The target is a carbohydrate deacetylase from Bacillaceae: MRNVIINADDFGLCRGVNYGIVDSHRFGIVNSTTMLVNMPGTLHAVELAKVYPELQVGIHLTLTCGRPVSGGVPSLLDERGLFRYTSRIFEEREINVDEVEMEWEAQVDKFLSFGLPLSHIDSHHHVHSFRPLIPVVKRLSERFGIPVRNVPCDGLDAMNVLTDRFSMDFYGDGVSVEGLKRILDSRDEGETLEIMCHPAYVDTYLKGNSSYCEQRLRELDVLTGIKEWAF

The starting binder is a 116-residue nanobody (VHH): QVQLVESGGGLVRTGGSLRLSCAASGSTSDIAFTKWYRQAPGLQREWIATIGRGGWTFYASSVEGRFTGSRENEETVYLYLNNLEPEDTAVYYCEVYIYSTKRYYWGQGTQVTVSS

Modelled complex:
């Protein structure tokens, strides 16, 4: 139990995601989640987090969806004022690190203003593992005294990481009871492990705004399908 | 040590406007955000607005579109109360979070009274 974190990403994206995460916690094995602070479901997620205090809540930093919290980060935005980056951010040659730091500090501050305990840091599309941003992530982790999702990349393994190992294998075609057991069984003795997941019910916002949509229903089914897991 | 003083409250007619001020003094260089709350007689305290260090703002649905927060500098924020209704009558408080102490600090409050 204490050696495994089942983290549901995207808390706050929309109400369908929020309810799917909470049900995966209430009736399933999800024990941790990370919140987007800039999305239509954010306030709803805050309300739910207060109702279920045993669900650990971290921050899900973003540069890839929604609008900025900061007012002064024009290099990060498209002509509509939305974040311009996608999951392909790792292909960028340059990024305005100062504007990212300003924006991510504002995202963390906004989280803290909700009055929730902040357990850890990760990011939408794992953008916190983008090499130019590693110094920003390190400063955030040190400033707030919180661990970071251990995505395999240069520089993160030297930080205060959440777990010894992080698995992305429970995703898409990897979503099954058998796949989840394989990930859990792969642990060395005493090794801490984080598994990401994306359970949700599908609402119209999710359908119109995420390429990973109906697959979240399969995750929800698996994560709630076995009432008591030994890990 | 941090001290907060709210000011700018008073008596105003329905439809009127006020500007509230929250001024922090002491060790104020690391204020993360300032929150505004209000408490009407016999009711629980209600969060209404947050103003971040960088000037970003976030509002409760009950006041969004009518109330506007702004940051003058690291120590001082304003809350502009527009189109006031009798239901807005309350004591208005500010609260700051200080990174170095990891603590919240409250002001004494300022009374807003909206008459018909």
């Amino acid at each position: 139990m204490r050696n495994v974190i089942i983290n549901a990403d995207d808390f706050g994206l929309c109400r369908g995601v929020n309810y799917g995460i909470v049900d995966s916690h209430r009736f399933g094995i999800v024990n941790s989640t990370t919140m987007l602070v800039n999305m239509p479901g954010t306030l709803h997620a805050v309300e739910l987090a207060k109702v279920y205090p045993e669900l650990q809540v971290g921050i899900h930093l973003t540069l890839t969806c929604g609008r900025p919290v900061s007012g002064g980060v024009p290099s990060l935005l498209d002509e509509r004022g939305l974040f311009r980056y996608t999951s392909r951010i790792f292909e960028e040659r340059e990024i305005n690190v100062d504007e990212v730091e300003m924006e991510w500090e504002a995202q963390v501050d906004k989280f803290l203003s909700f009055g929730l305990p902040l357990s850890h840091i990760d990011s939408h599309h794992h953008v916190h593992s983008f090499r130019p941003l590693i110094p920003v992530v390190k400063r955030l982790s040190e400033r707030f005294g919180i661990p970071v999702r251990n995505v395999p990349c240069d520089g993160l393994d030297a930080m205060n990481v959440l777990t010894d190992r992080f698995s992305m294998d429970f995703y898409g075609d990897g979503v099954s009871v058998e796949g989840l057991k394989r990930i859990l069984d792969s642990r060395d003795e005493g090794e801490t492990l984080e598994i990401m997941c994306h359970p949700a019910y599908v609402d119209t916002y999710l359908k119109g705004n995420s390429s990973y949509c109906e697959q979240r229903l399969r995750e929800l089914d698996v994560l709630t399908g076995i009432k008591e897991w030994a890990f | 040590q941090v001290q907060l003083v709210e000011s700018g409250g008073g008596l105003v007619r329905t439809g009127g406007s006020l500007r509230l001020s929250c001024a922090a003094s002491g060790s104020t260089s690391d204020i993360a955000f300032t929150k505004w709350y209000r408490q009407a007689p016999g009711l629980q305290r209600e969060w209404i607005a947050t103003i971040g260090r960088g000037g970003w703002t976030f509002y409760a649905s009950s006041v969004e579109g009518r109330f506007t927060g702004s940051r003058e500098n690291e120590e001082t924020v304003y809350l502009y109360l527009n189109n006031l209704e009798p239901e807005d009558t309350a004591v208005y408080y500010c609260e700051v979070y200080i990174y170095s102490t990891k603590r919240y600090y409250w002001g004494q409050g300022t009374q807003v009274t909206v008459s018909s």

The site is mostly helical, built around target A106, D109, K110, L112 and S113, with L43, R143 and the loop from V69 to G71 alongside. The nanobody meets it with F33 and K35 from CDR1, R53, W56 and F58 from CDR2, and Y99 from CDR3. Numbering runs sequentially along each chain and follows no antibody scheme.

All structures and effects on binding here are computed predictions, not laboratory measurements. Each candidate is made from the best design so far, the incumbent, and compared with it.

## Candidate 1: R53F and F58D

In CDR2, R53 forms salt bridges with target E105 and D109 while lying near the like charge of R143. Binder F58 rests against target L43, K110 and F114. Against the incumbent, the R53F/F58D variant loses heavily on predicted affinity. No reliable pose emerges. Losing the salt bridges or putting a carboxylate on a largely nonpolar patch could each be responsible.

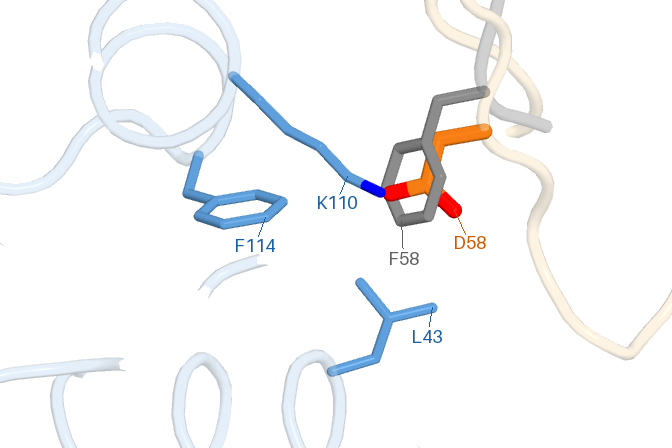
F58D beside target L43, K110 and F114, with the old side chain gray, the new one orange and target residues blue. In every panel, a dashed line is a polar contact in that particular model; the text follows the consensus of the predictions, so the two can differ.

## Candidate 2: F33M and F58L

F33 in CDR1 lies against target D109, L112 and S113, and binder F58 covers the patch at target L43. Carrying F33M and F58L, the binder is predicted to interact far more weakly than the incumbent. Its placement is uncertain. Both substitutions stay hydrophobic, so shape may matter at one position or both.

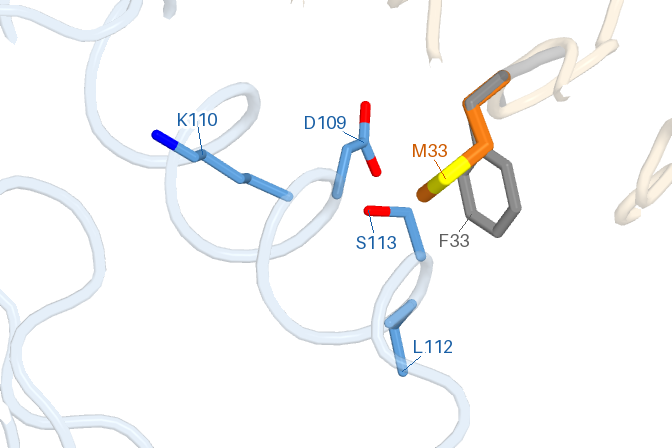
F33M, overlaid on the earlier pose, with target D109, K110, L112 and S113.

## Candidate 3: W56R

The indole of W56 in CDR2 sits against target V69, A106, D109 and K110. The verdict on W56R is that it binds much worse in the prediction. There is no trustworthy pose to inspect, but a flexible cation is probably a poor replacement for a broad ring, particularly beside target K110.

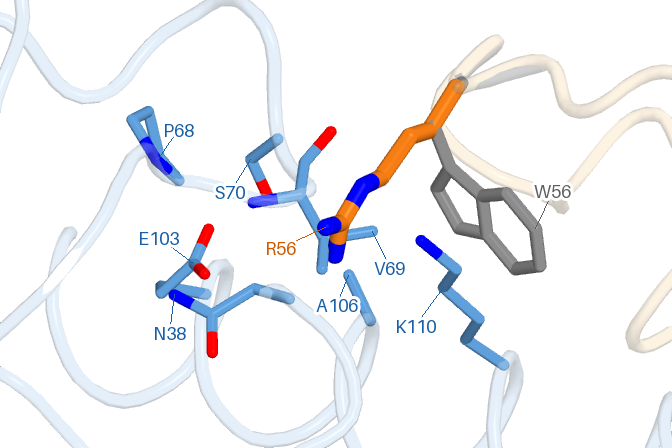
W56R, superimposed on the earlier pose, among target residues including V69, E103, A106 and K110.

## Candidate 4: A32M and Y104F

A32 in CDR1 only grazes target D109, as Y104 in CDR3 does target L112. Once A32M and Y104F are made, the modelled interaction is severely undermined. The binder finds no convincing position, and such light original contacts do not explain so large a loss.

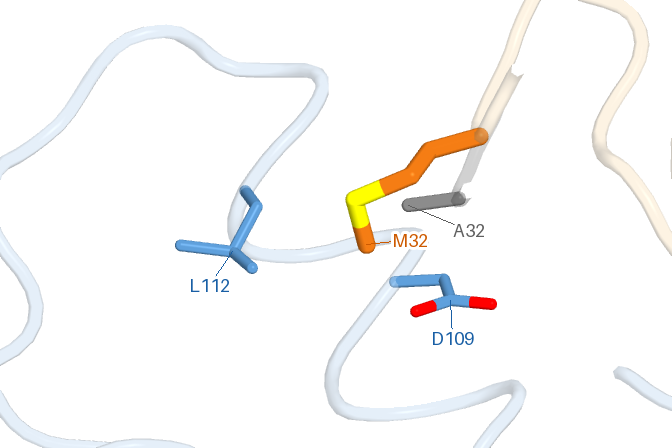
A32M with target D109 and L112.

## Candidate 5: D30S and F58E

D30 in CDR1 has no persistent partner, while binder F58 contacts target L43, K110 and F114. Predicted affinity for D30S with F58E is badly compromised. The complex is too uncertain to read. Charge against the target's leucine and phenylalanine is a plausible cause, although D30S may contribute.

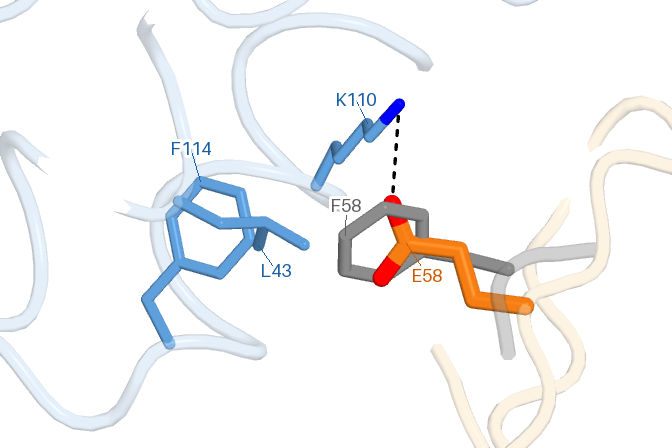
F58E with target L43, K110 and F114.

## Candidate 6: T50L and W56N

Both positions are in CDR2, where T50 brushes target S113 and W56 spans from target V69 to the helix bearing K110. The T50L/W56N variant is predicted to be a far weaker binder than the incumbent. It has no well-defined pose. Asparagine would probably leave much of the indole's footprint bare, but its effect cannot be separated from that of the leucine.

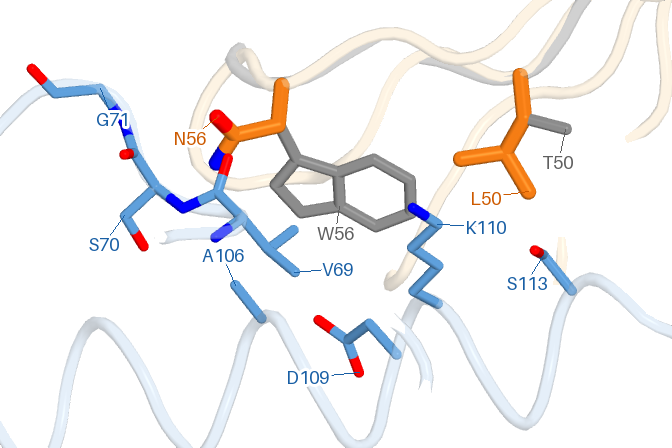
W56N and T50L, overlaid on the earlier pose, with target residues including V69, A106, K110 and S113.

## Candidate 7: R53T and F58L

These substitutions replace the binder arginine that pairs with target E105 and D109, and the ring that covers target L43. Against the incumbent, the R53T/F58L variant loses by a wide margin on computed affinity. No dependable arrangement appears. The missing charge pairs may matter, though F58L also features in the loss for candidate 2.

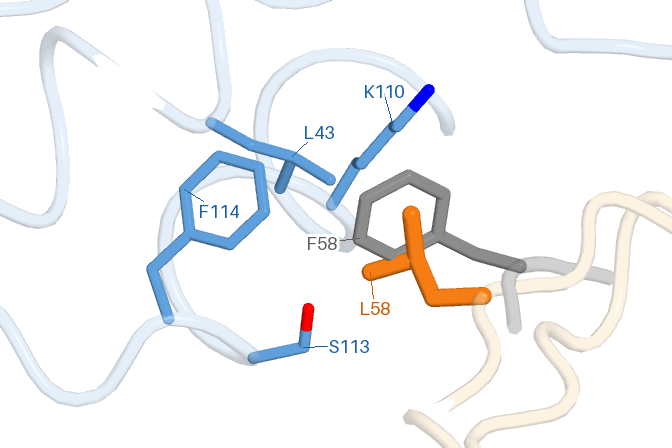
F58L with target L43, K110, S113 and F114.

## Candidate 8: W56Y

Tyrosine offers a smaller aromatic ring where binder W56 meets target V69, A106, D109 and K110. Carrying W56Y, the binder forms a much weaker predicted interaction than the incumbent. Even this conservative substitution leaves the pose unresolved, suggesting that the size and shape of the indole matter beyond its aromaticity.

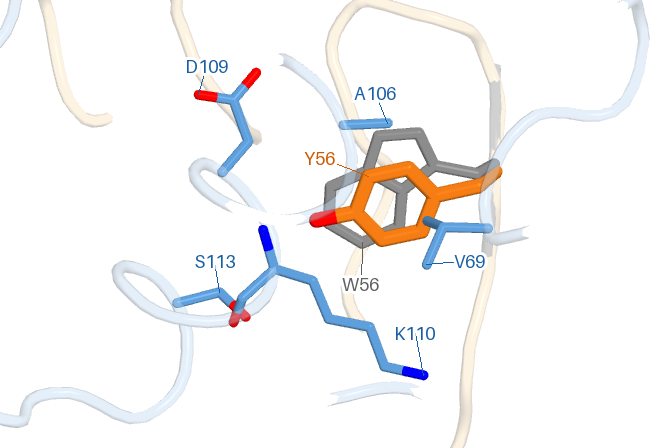
W56Y, superimposed on the earlier pose, with target V69, A106, D109, K110 and S113.

## Candidate 9: W56I and F58W

W56 and F58 of CDR2 both lean on target K110, with the former also reaching V69 and the latter L43. For W56I with F58W, the upshot is far worse predicted binding. The binder cannot be placed with confidence. Apparently a tryptophan two residues along does not make up for the one removed, and it may add crowding of its own.

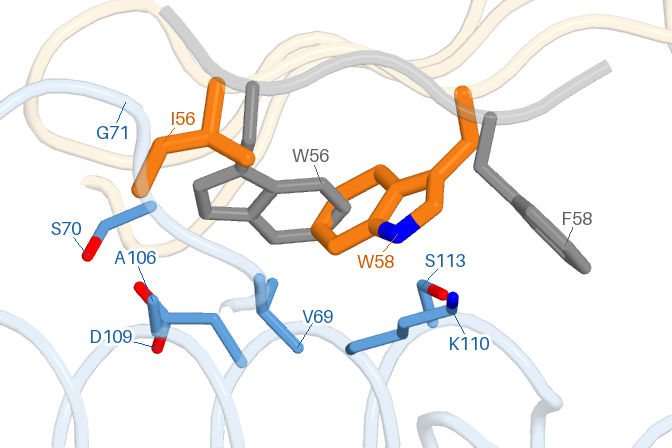
W56I and F58W with target residues including V69, A106, D109, K110 and S113.

## Candidate 10: W56F and Y97V

Binder W56 bridges the target's loop and helix, while Y97 in CDR3 makes glancing contact with target L112. Once W56F and Y97V are made, the computed interaction is greatly weakened. No clear binding mode remains. This fits a need for the full indole, although Y97V could share the blame.

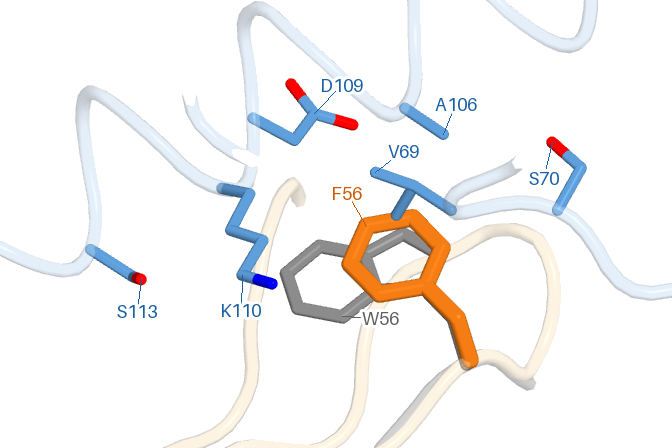
W56F, overlaid on the earlier pose, with target residues including V69, A106, D109 and K110.

## Candidate 11: F58V

Valine puts a small, branched hydrophobe where binder F58 touches target L43, K110 and F114. Predicted affinity for F58V is improved, and this candidate becomes the incumbent.

V58 keeps only the contact with target L43. Elsewhere, binder K35 gains packing against target S113, and binder Y99 against target D109 and L112, while binder F33 loses its contact with D109. The smaller side chain may let the nanobody settle differently on the helix. The ring at position 58 is evidently dispensable, so its removal alone cannot explain the earlier losses.

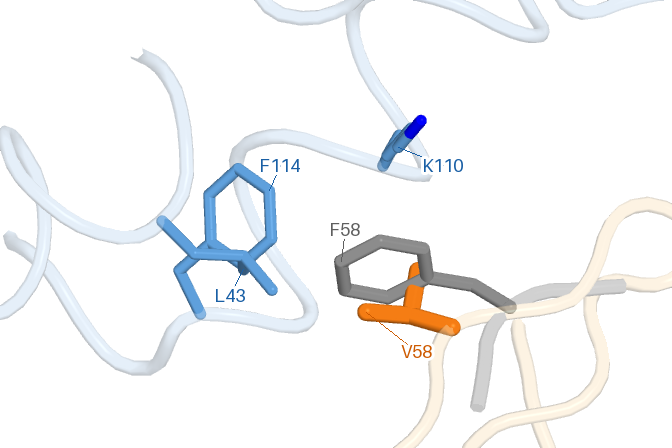
F58V with target L43, K110 and F114.

## Candidate 12: D30E and Y99R

In the new incumbent, D30 of CDR1 forms a salt bridge with target R143. Y99 of CDR3 hydrogen-bonds to target D109 and lies against D109, L112 and F144. The D30E/Y99R variant is predicted to be a far stronger binder than the incumbent, and both substitutions are carried forward.

R99 forms a salt bridge with target D109 and still contacts F144, despite the like charge of R143 nearby. Binder E30 has no lasting contact, and binder R53 loses both its bridge to D109 and its proximity to R143. Pairing D109 from CDR3 may offer better geometry, but neither substitution is tested alone.

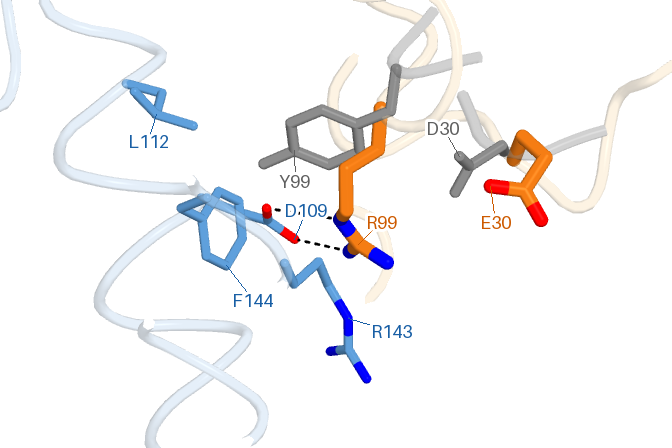
Y99R and D30E with target D109, L112, R143 and F144.

## Candidate 13: F33S and G54I

In this incumbent, F33 of CDR1 covers target D109, L112 and S113, and G54 of CDR2 just reaches target G71. Against the incumbent, the F33S/G54I variant loses a great deal of predicted affinity. It yields no credible pose. Serine probably gives up the ring's packing, and a branched isoleucine may fit poorly beside the target loop.

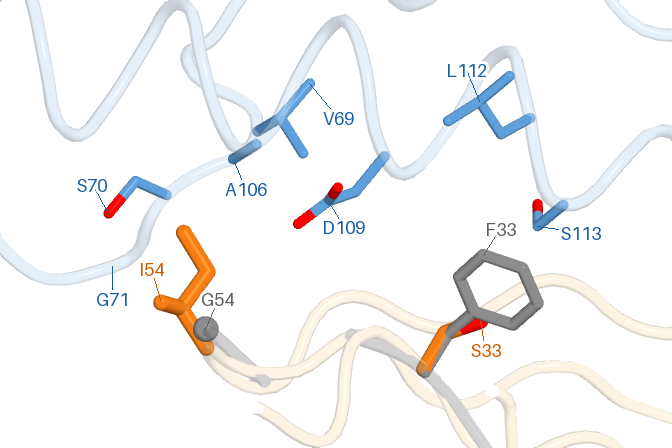
F33S and G54I, superimposed on the earlier pose, with target residues including S70, G71, D109, L112 and S113.

## Candidate 14: G54H and R99K

Binder G54 skims target G71, while binder R99 pairs with target D109 and rests on F144. Carrying G54H and R99K, the binder is expected to interact more weakly than the incumbent.

H54 now contacts target S70 and A106. K99 keeps the arginine's partners and adds a salt bridge to target E105. These extra contacts do not account for the loss. Histidine may be too bulky, or lysine may engage D109 less well than a guanidinium group does.

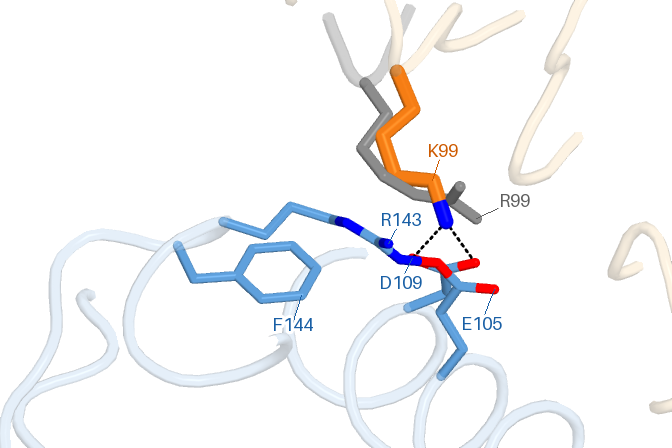
R99K with target E105, D109, R143 and F144.

## Candidate 15: K35I

K35 in CDR1 donates a hydrogen bond to the backbone of target S113. The story with K35I is that modelled binding gets worse. I35 makes no consistent contact with the target. The likely cost is the hydrogen bond, since isoleucine has neither the reach nor the donor group.

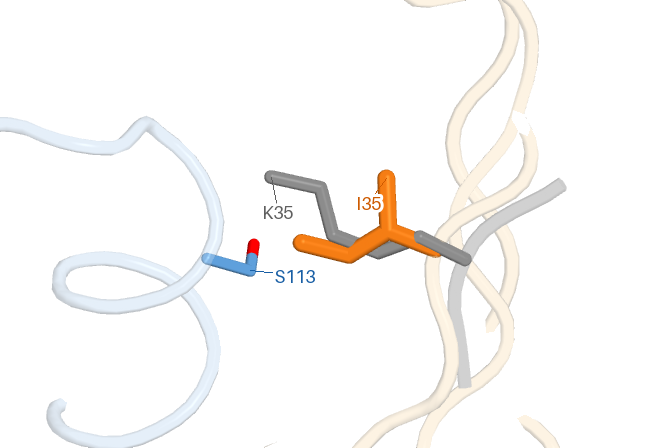
K35I with target S113.

## Candidate 16: G54A and K102A

G54 in CDR2 is in marginal contact with target G71, as is K102 in CDR3 with target F144. Once G54A and K102A are made, the predicted interaction is strengthened, and both pass into the incumbent.

A54 nestles against target S70 and forms a backbone-to-backbone hydrogen bond with G71, while binder A102 has no stable contact. A methyl group may fill a small gap and steady CDR2 against the loop, though removing the lysine could also help.

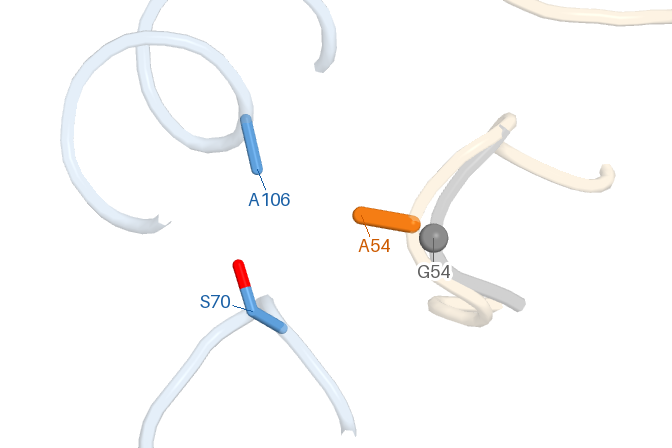
G54A with target S70 and A106.

## Candidate 17: K35H and A54H

Binder K35 lies against target S113 and bonds to its backbone, while binder A54 engages target S70 and G71. Computed affinity for K35H with A54H is severely compromised, so the incumbent stands.

H35 still touches target S113, and H54 reaches target S70, M102 and A106, but both hydrogen bonds to the target backbone are gone. The added packing seems unable to repay that loss, though the share of each substitution is unknown.

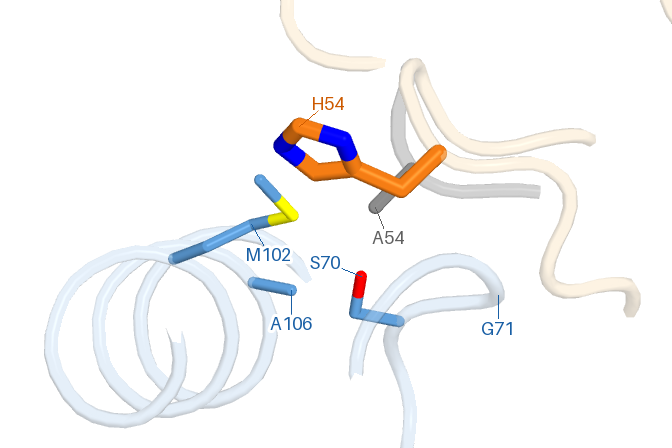
A54H with target S70, G71, M102 and A106.

## The resulting design and what the target favors

The best design overall is candidate 16, which carries D30E, G54A, F58V, Y99R and K102A. It has a confidently modelled interface and is predicted to bind far better than the starting nanobody.

Its sequence is: QVQLVESGGGLVRTGGSLRLSCAASGSTSEIAFTKWYRQAPGLQREWIATIGRAGWTVYASSVEGRFTGSRENEETVYLYLNNLEPEDTAVYYCEVYIRSTARYYWGQGTQVTVSS

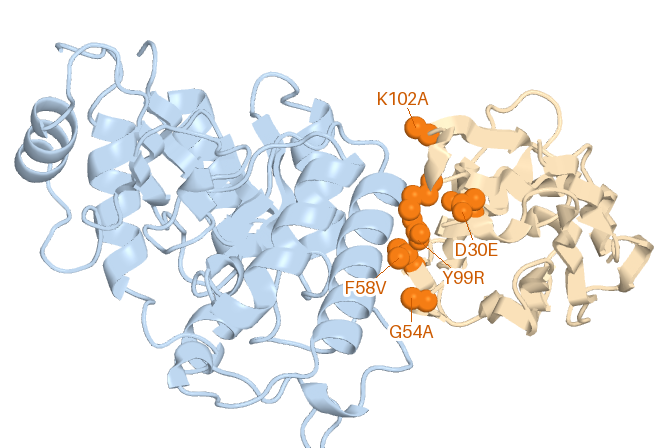
The whole final complex, with the target pale blue, the binder pale orange and the side chains that differ from the start as orange spheres.

The predictions favor a binder that lays a tryptophan at position 56 across target V69, D109, K110 and S113. Every candidate that replaces it fares far worse, even with another aromatic. Binder F33 covers target D109, L112 and S113, with binder A32 also against D109. Both look worth keeping, although each is only changed alongside another residue.

Around that core, the predictions favor well-placed polar contacts: lysine at binder position 35 to reach the backbone of target S113, and arginine at 99 to pair with target D109. Small side chains suit the flanking CDR2 positions, with valine at 58 against target L43 and alanine at 54 against target S70 and G71. The evidence for K35 and V58 comes from single substitutions, whereas that for R99 and A54 comes from pairs.

The predictions argue against shrinking binder W56 or giving up the hydrogen bonds to the target backbone and, more tentatively, against acidic residues at binder position 58 and bulky ones at 54.